Q: The target is a RelE/StbE family mRNA interferase toxin from a Bacteroidota type II toxin-antitoxin system: MHMYSIEFTRNALKSLKKIDLVYQRLIIEKIEALQINPHESGNVKALKGVSGYYRLRVADYRVIYELNNNMLVILIIDINHRKDVYR

The starting nanobody, numbered sequentially along its chain, is: QVQLQESGGGLVQPGGSLRLSCAASGFIFSMFAMGWVRQAPGEGREWVSAIRARTGETYYADSVKGRFTIARDNVKNTLYLLMDSLKSDDTAVYYCARALTFYPDSVDDYYYWGQGTQVTVSS

A: All effects described here are computed, by scoring the interfaces of predicted structures, rather than measured.

Q: The first trial is L100N+Y111R, in the binder's CDR3. What happens?

A: L100 lies against target F8 and L13 and shares a backbone hydrogen bond with F8. Y111 contacts target K17, Q24 and I28, hydrogen-bonding to Q24. The variant is inferior to the start by the score. It cannot be placed reliably, but both mutations probably sacrifice nonpolar packing.

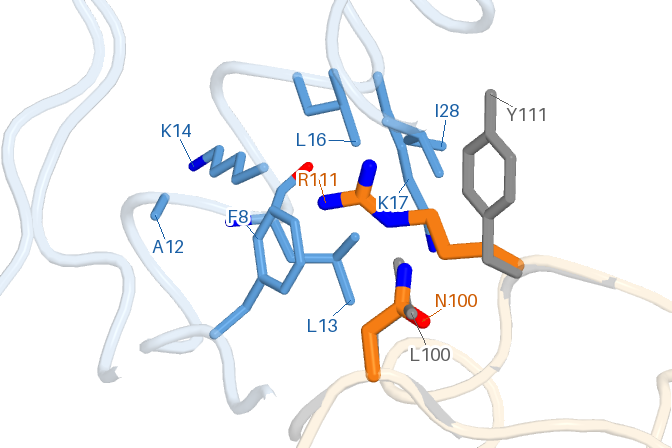
L100N+Y111R overlaid on the earlier pose, with old side chains gray, new ones orange, and target residues including F8, L13 and K17 blue. Throughout, dashed lines are the polar contacts of just the one model drawn; the discussion ignores those that don't recur across predictions.

Q: What about M31L, in CDR1?

A: M31 rests against target M3 and Y4. Leucine scores about level, so the start remains the current lead. The variant's position is uncertain, leaving no contacts to explain this.

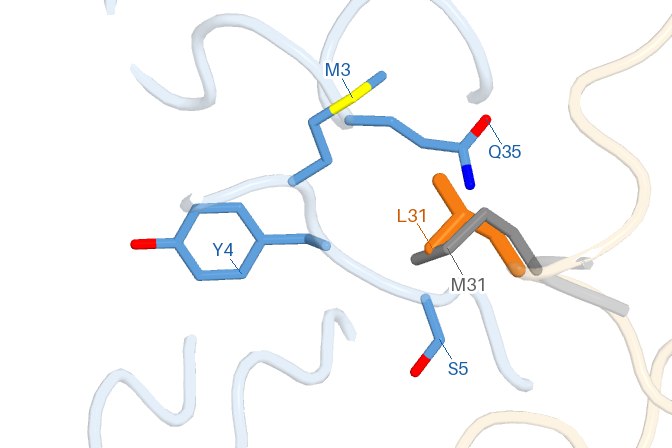
M31L beside target M3, Y4 and S5.

Q: How does R54Y+Y111I fare?

A: R54, in CDR2, touches target S5 and hydrogen-bonds to the L72 backbone, while Y111 spans target K17, Q24 and I28. By the score, the pair is inferior. No dependable pose emerges; losing the ring at binder position 111 may matter, though either mutation could be responsible.

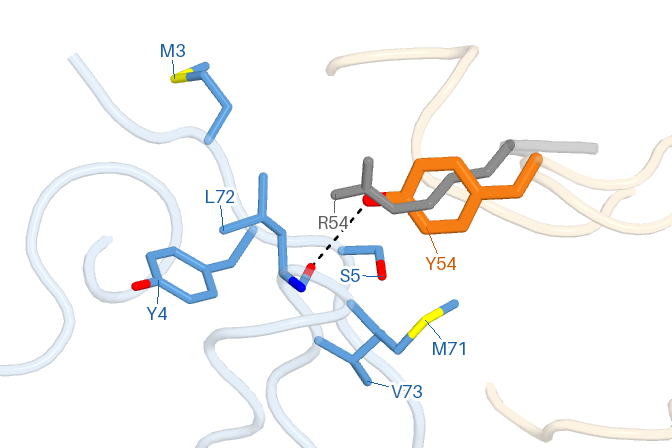
R54Y near target S5, L72 and V73.

Q: And F102R, in CDR3?

A: F102 sits against target E7. Arginine is far superior by the score, and this variant becomes the current lead. R102 keeps the packing and adds a salt bridge to E7. Its long, positively charged side chain likely suits the carboxylate better than a neutral ring does.

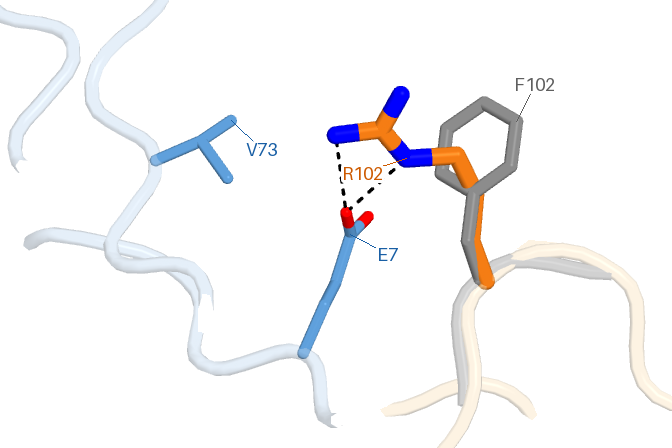
F102R with target E7 and V73.

Q: What does L100D+Y111R do on that background?

A: L100 contacts target F8 and L13, and Y111 meets target K17, Q24 and I28. The score rates this variant far inferior. Its placement is unresolved, but putting charges beside those hydrophobic target residues is plausibly costly.

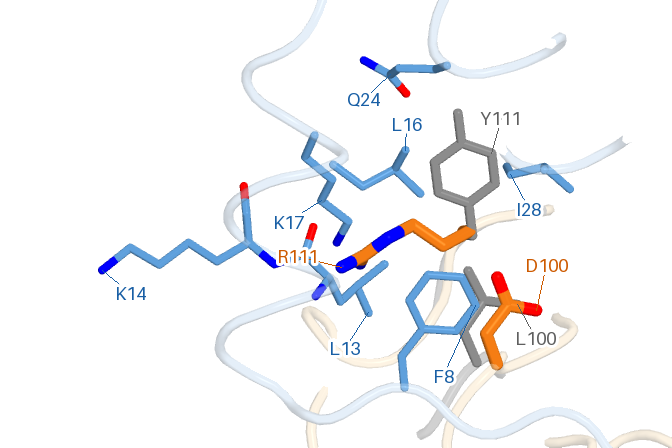
L100D+Y111R overlaid on the earlier pose, near target F8, L13, K17 and I28.

Q: What comes of R54S?

A: In the current lead, R54 hydrogen-bonds to the backbone of target M71 and touches L72. Serine is inferior by the score. It hydrogen-bonds to target E7, while binder Y111 loses its packing against target Q24. Serine may be too short to replace arginine's contacts.

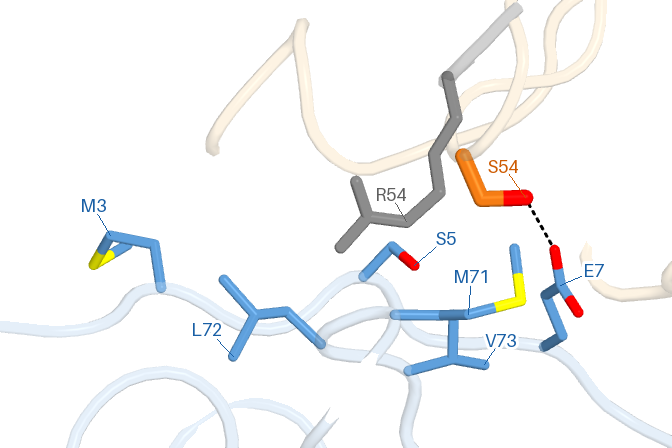
R54S near target E7, M71 and L72.

Q: And R98Y, at the base of CDR3?

A: R98 forms a salt bridge with target E32. This mutation is inferior by the score. Tyrosine only grazes target I28. Binder M31 trades target S5 for Q35, and binder Y111 gains target L16. These shifts suggest that the ring fits awkwardly.

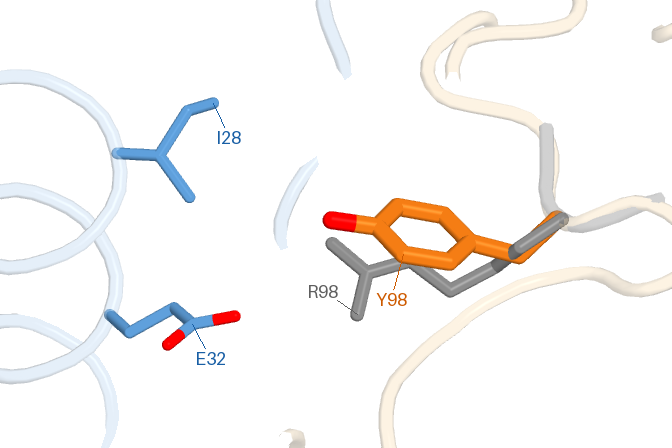
R98Y with target I28 and E32.

Q: How about P104G+S106Q, both in CDR3?

A: P104 has no stable target contact, and S106 just brushes target R10. The pair is superior by the score and joins the current lead. Q106 packs against R10 while G104 stays unengaged; binder R52 loses a salt bridge to target E7, and binder T101 its packing on R10. Glutamine's reach or glycine's flexibility could help, but their effects are not separated.

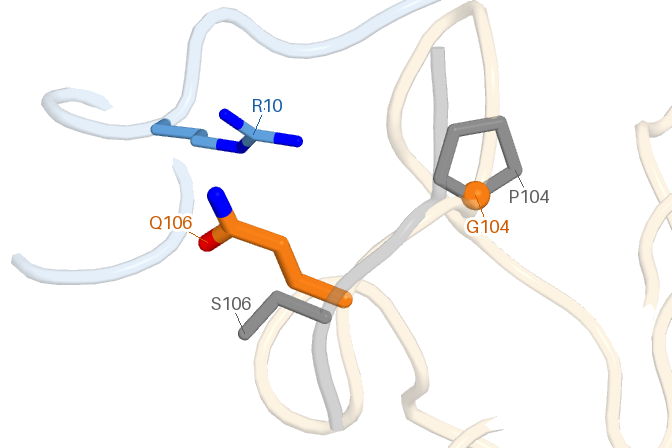
P104G+S106Q beside target R10.

Q: What happens with T101L+D109E?

A: T101 now lightly touches target F8, R10 and L13, and D109 makes a salt bridge with R10. By the score, the result is far inferior. With no trustworthy pose the cause is unclear, though the charge is preserved and either larger side chain might crowd this site.

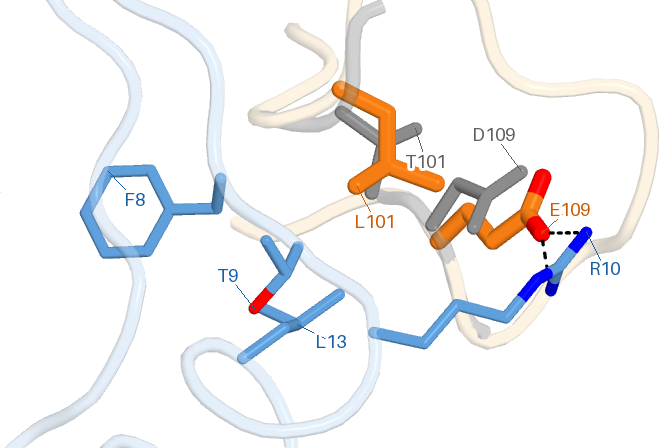
T101L+D109E near target F8, R10 and L13.

Q: And M31Y+R98H?

A: M31 contacts target M3 and S5, while R98 pairs with target E32. This combination is inferior by the score. Y31 packs against target H2, Y4 and S5 and hydrogen-bonds to the H2 backbone, but H98 finds no lasting partner, and binder I28 loses target M3. With further contacts gained elsewhere, the pattern does not clearly explain the decline.

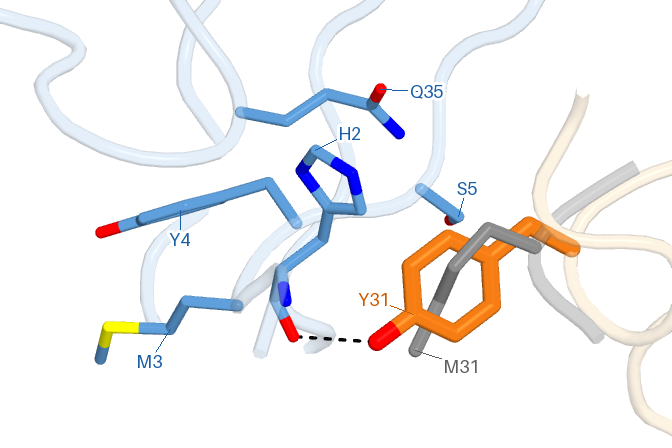
M31Y among target H2, M3, Y4 and S5.

Q: What does D109L do?

A: It replaces the aspartate paired with target R10, and the design is far inferior by the score. The complex cannot be modelled with confidence, but leucine has no charge to offer R10, which is the likely problem.

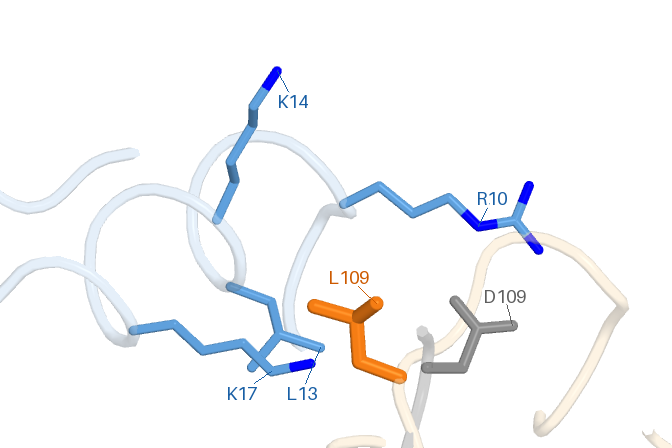
D109L overlaid on the earlier pose, near target R10, L13 and K14.

Q: And a small polar residue there, D109S?

A: The same salt bridge to target R10 is at stake. Serine is also far inferior by the score. It only skims target L13, and a new hydrogen bond from binder Q106 to R10 apparently cannot compensate. Position 109 seems to need more than polarity.

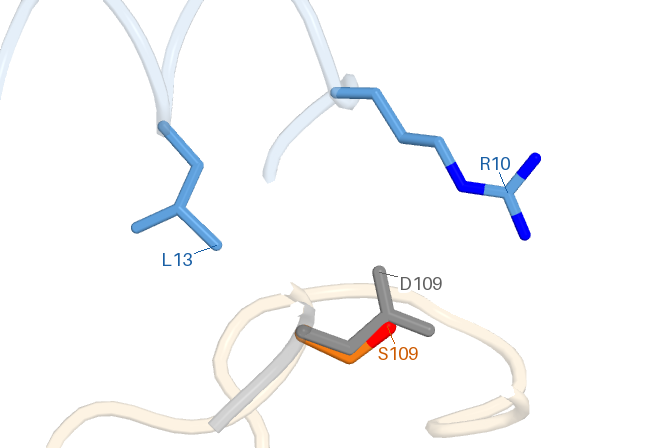
D109S with target R10 and L13.

Q: How does L100I+Y111L compare?

A: L100 lies on target F8 and L13, and Y111 on target K17, Q24 and I28. The score marks the pair as far inferior. New contacts cannot be assigned reliably, but hydrophobicity alone seems insufficient at one or both positions.

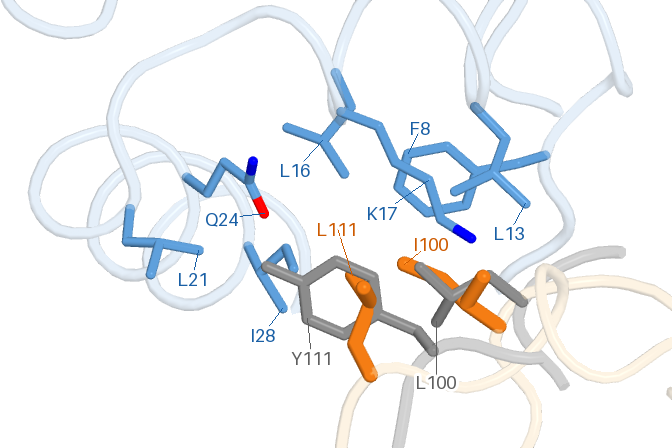
L100I+Y111L near target F8, L13, Q24 and I28.

Q: What about R98G?

A: This removes the side chain that pairs with target E32. The score is essentially unchanged, and the current lead keeps R98. G98 makes no steady contact, and binder F32 leaves E32. However, binder R54, T101 and Y110 gain contacts with target M71, R10 and K17, respectively. The bridge looks dispensable, so the earlier tyrosine may have suffered from its shape.

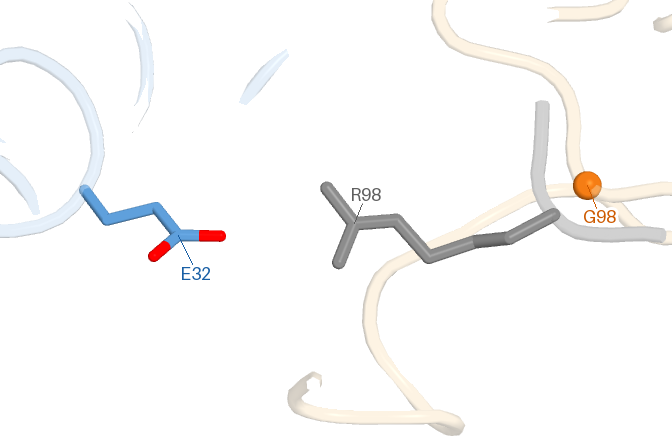
R98G beside target E32.

Q: And D108E, in CDR3?

A: D108 hydrogen-bonds through its backbone to target K17. Glutamate is comparable by the score and is not carried forward. The bond persists, presumably because it does not depend on side-chain length.

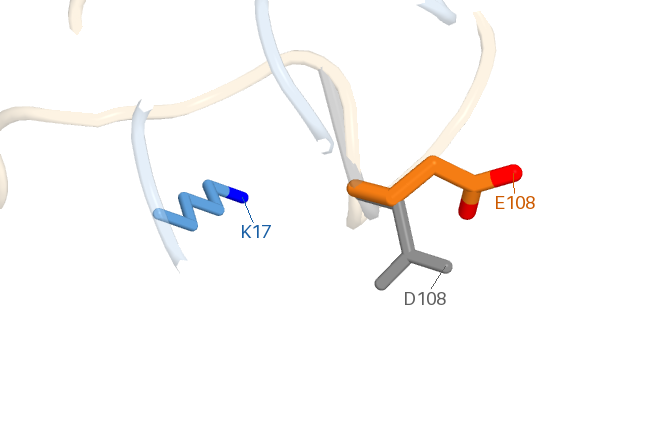
D108E beside target K17.

Q: What does F32T do in CDR1?

A: F32 leans on target E32. Threonine is superior by the score and enters the current lead. T32 has no consistent target contact, binder M31 loses target M3, and binder R98 loses its bridge to E32. Meanwhile, binder R54 gains a salt bridge to target E7 and packing on V73, and binder T101 regains target R10. Removing the ring may let the nanobody settle toward E7 and R10.

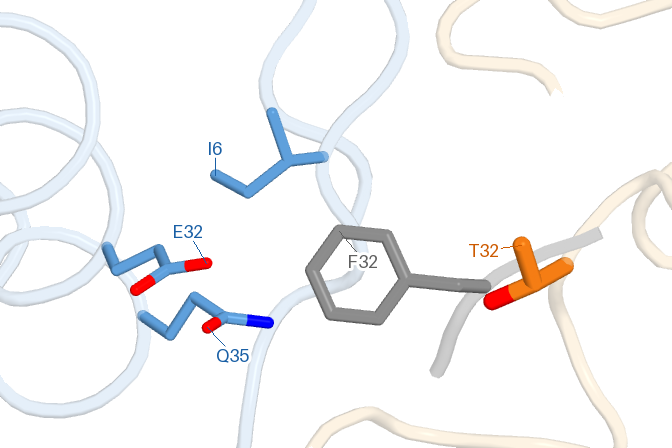
F32T near target I6, E32 and Q35.

Q: How does T101Y fare?

A: T101 packs against target R10. By the score, tyrosine is far inferior. It still touches R10, and binder R98 recovers its bridge, but binder R54 loses target E7 and V73, and binder Y110 loses its backbone bond to target K17. The bulky ring probably displaces the binder.

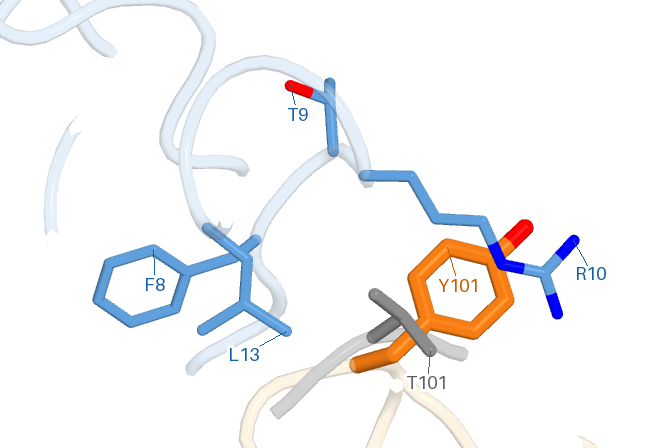
T101Y with target F8, T9, R10 and L13.

Q: And Y111V?

A: Y111 covers target L16, K17, Q24 and I28, hydrogen-bonding to Q24. Valine is far inferior by the score. It scarcely reaches target L13 and K17, and binder R54 and T101 lose contacts, although M31, R52 and R98 regain some. Valine likely lacks both the reach and the hydroxyl this helical surface favors.

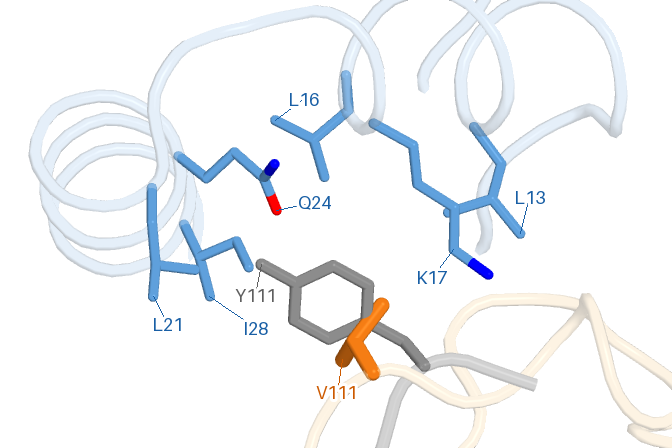
Y111V among target L16, K17, Q24 and I28.

Q: Which design is best overall?

A: It carries F32T+F102R+P104G+S106Q, is far superior to the start by the score, and has a confidently predicted interface: QVQLQESGGGLVQPGGSLRLSCAASGFIFSMTAMGWVRQAPGEGREWVSAIRARTGETYYADSVKGRFTIARDNVKNTLYLLMDSLKSDDTAVYYCARALTRYGDQVDDYYYWGQGTQVTVSS

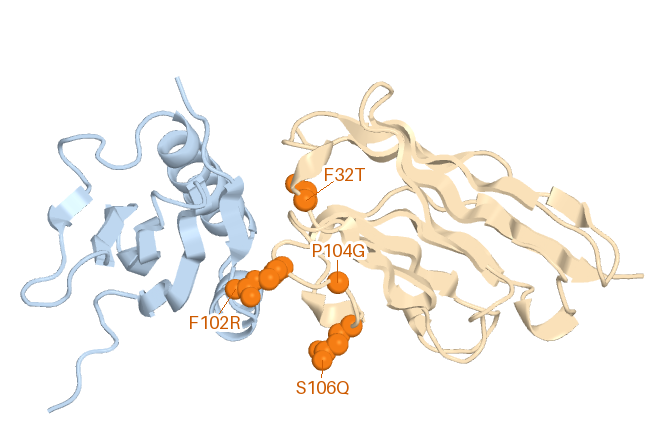
The whole final complex, with the target pale blue, the binder pale orange and the mutated side chains as orange spheres.

Q: What does this target want from a binder?

A: The predictions favor complementary charges: binder R102 and R54 facing target E7, and binder D105 and D109 facing target R10. Around R10, they also favor a compact T101 in the binder, and G104 with Q106 as a pair.

They favor keeping the binder's aromatic Y111 across target L16, K17, Q24 and I28. Binder L100 supplies packing and a backbone bond to target F8, though it is never mutated alone. At binder position 32, threonine is preferred to phenylalanine, while the salt bridge to target E32 appears optional.

In the binder, the predictions argue against neutralizing D109, shrinking Y111 or R54, and placing tyrosine at 98 or 101.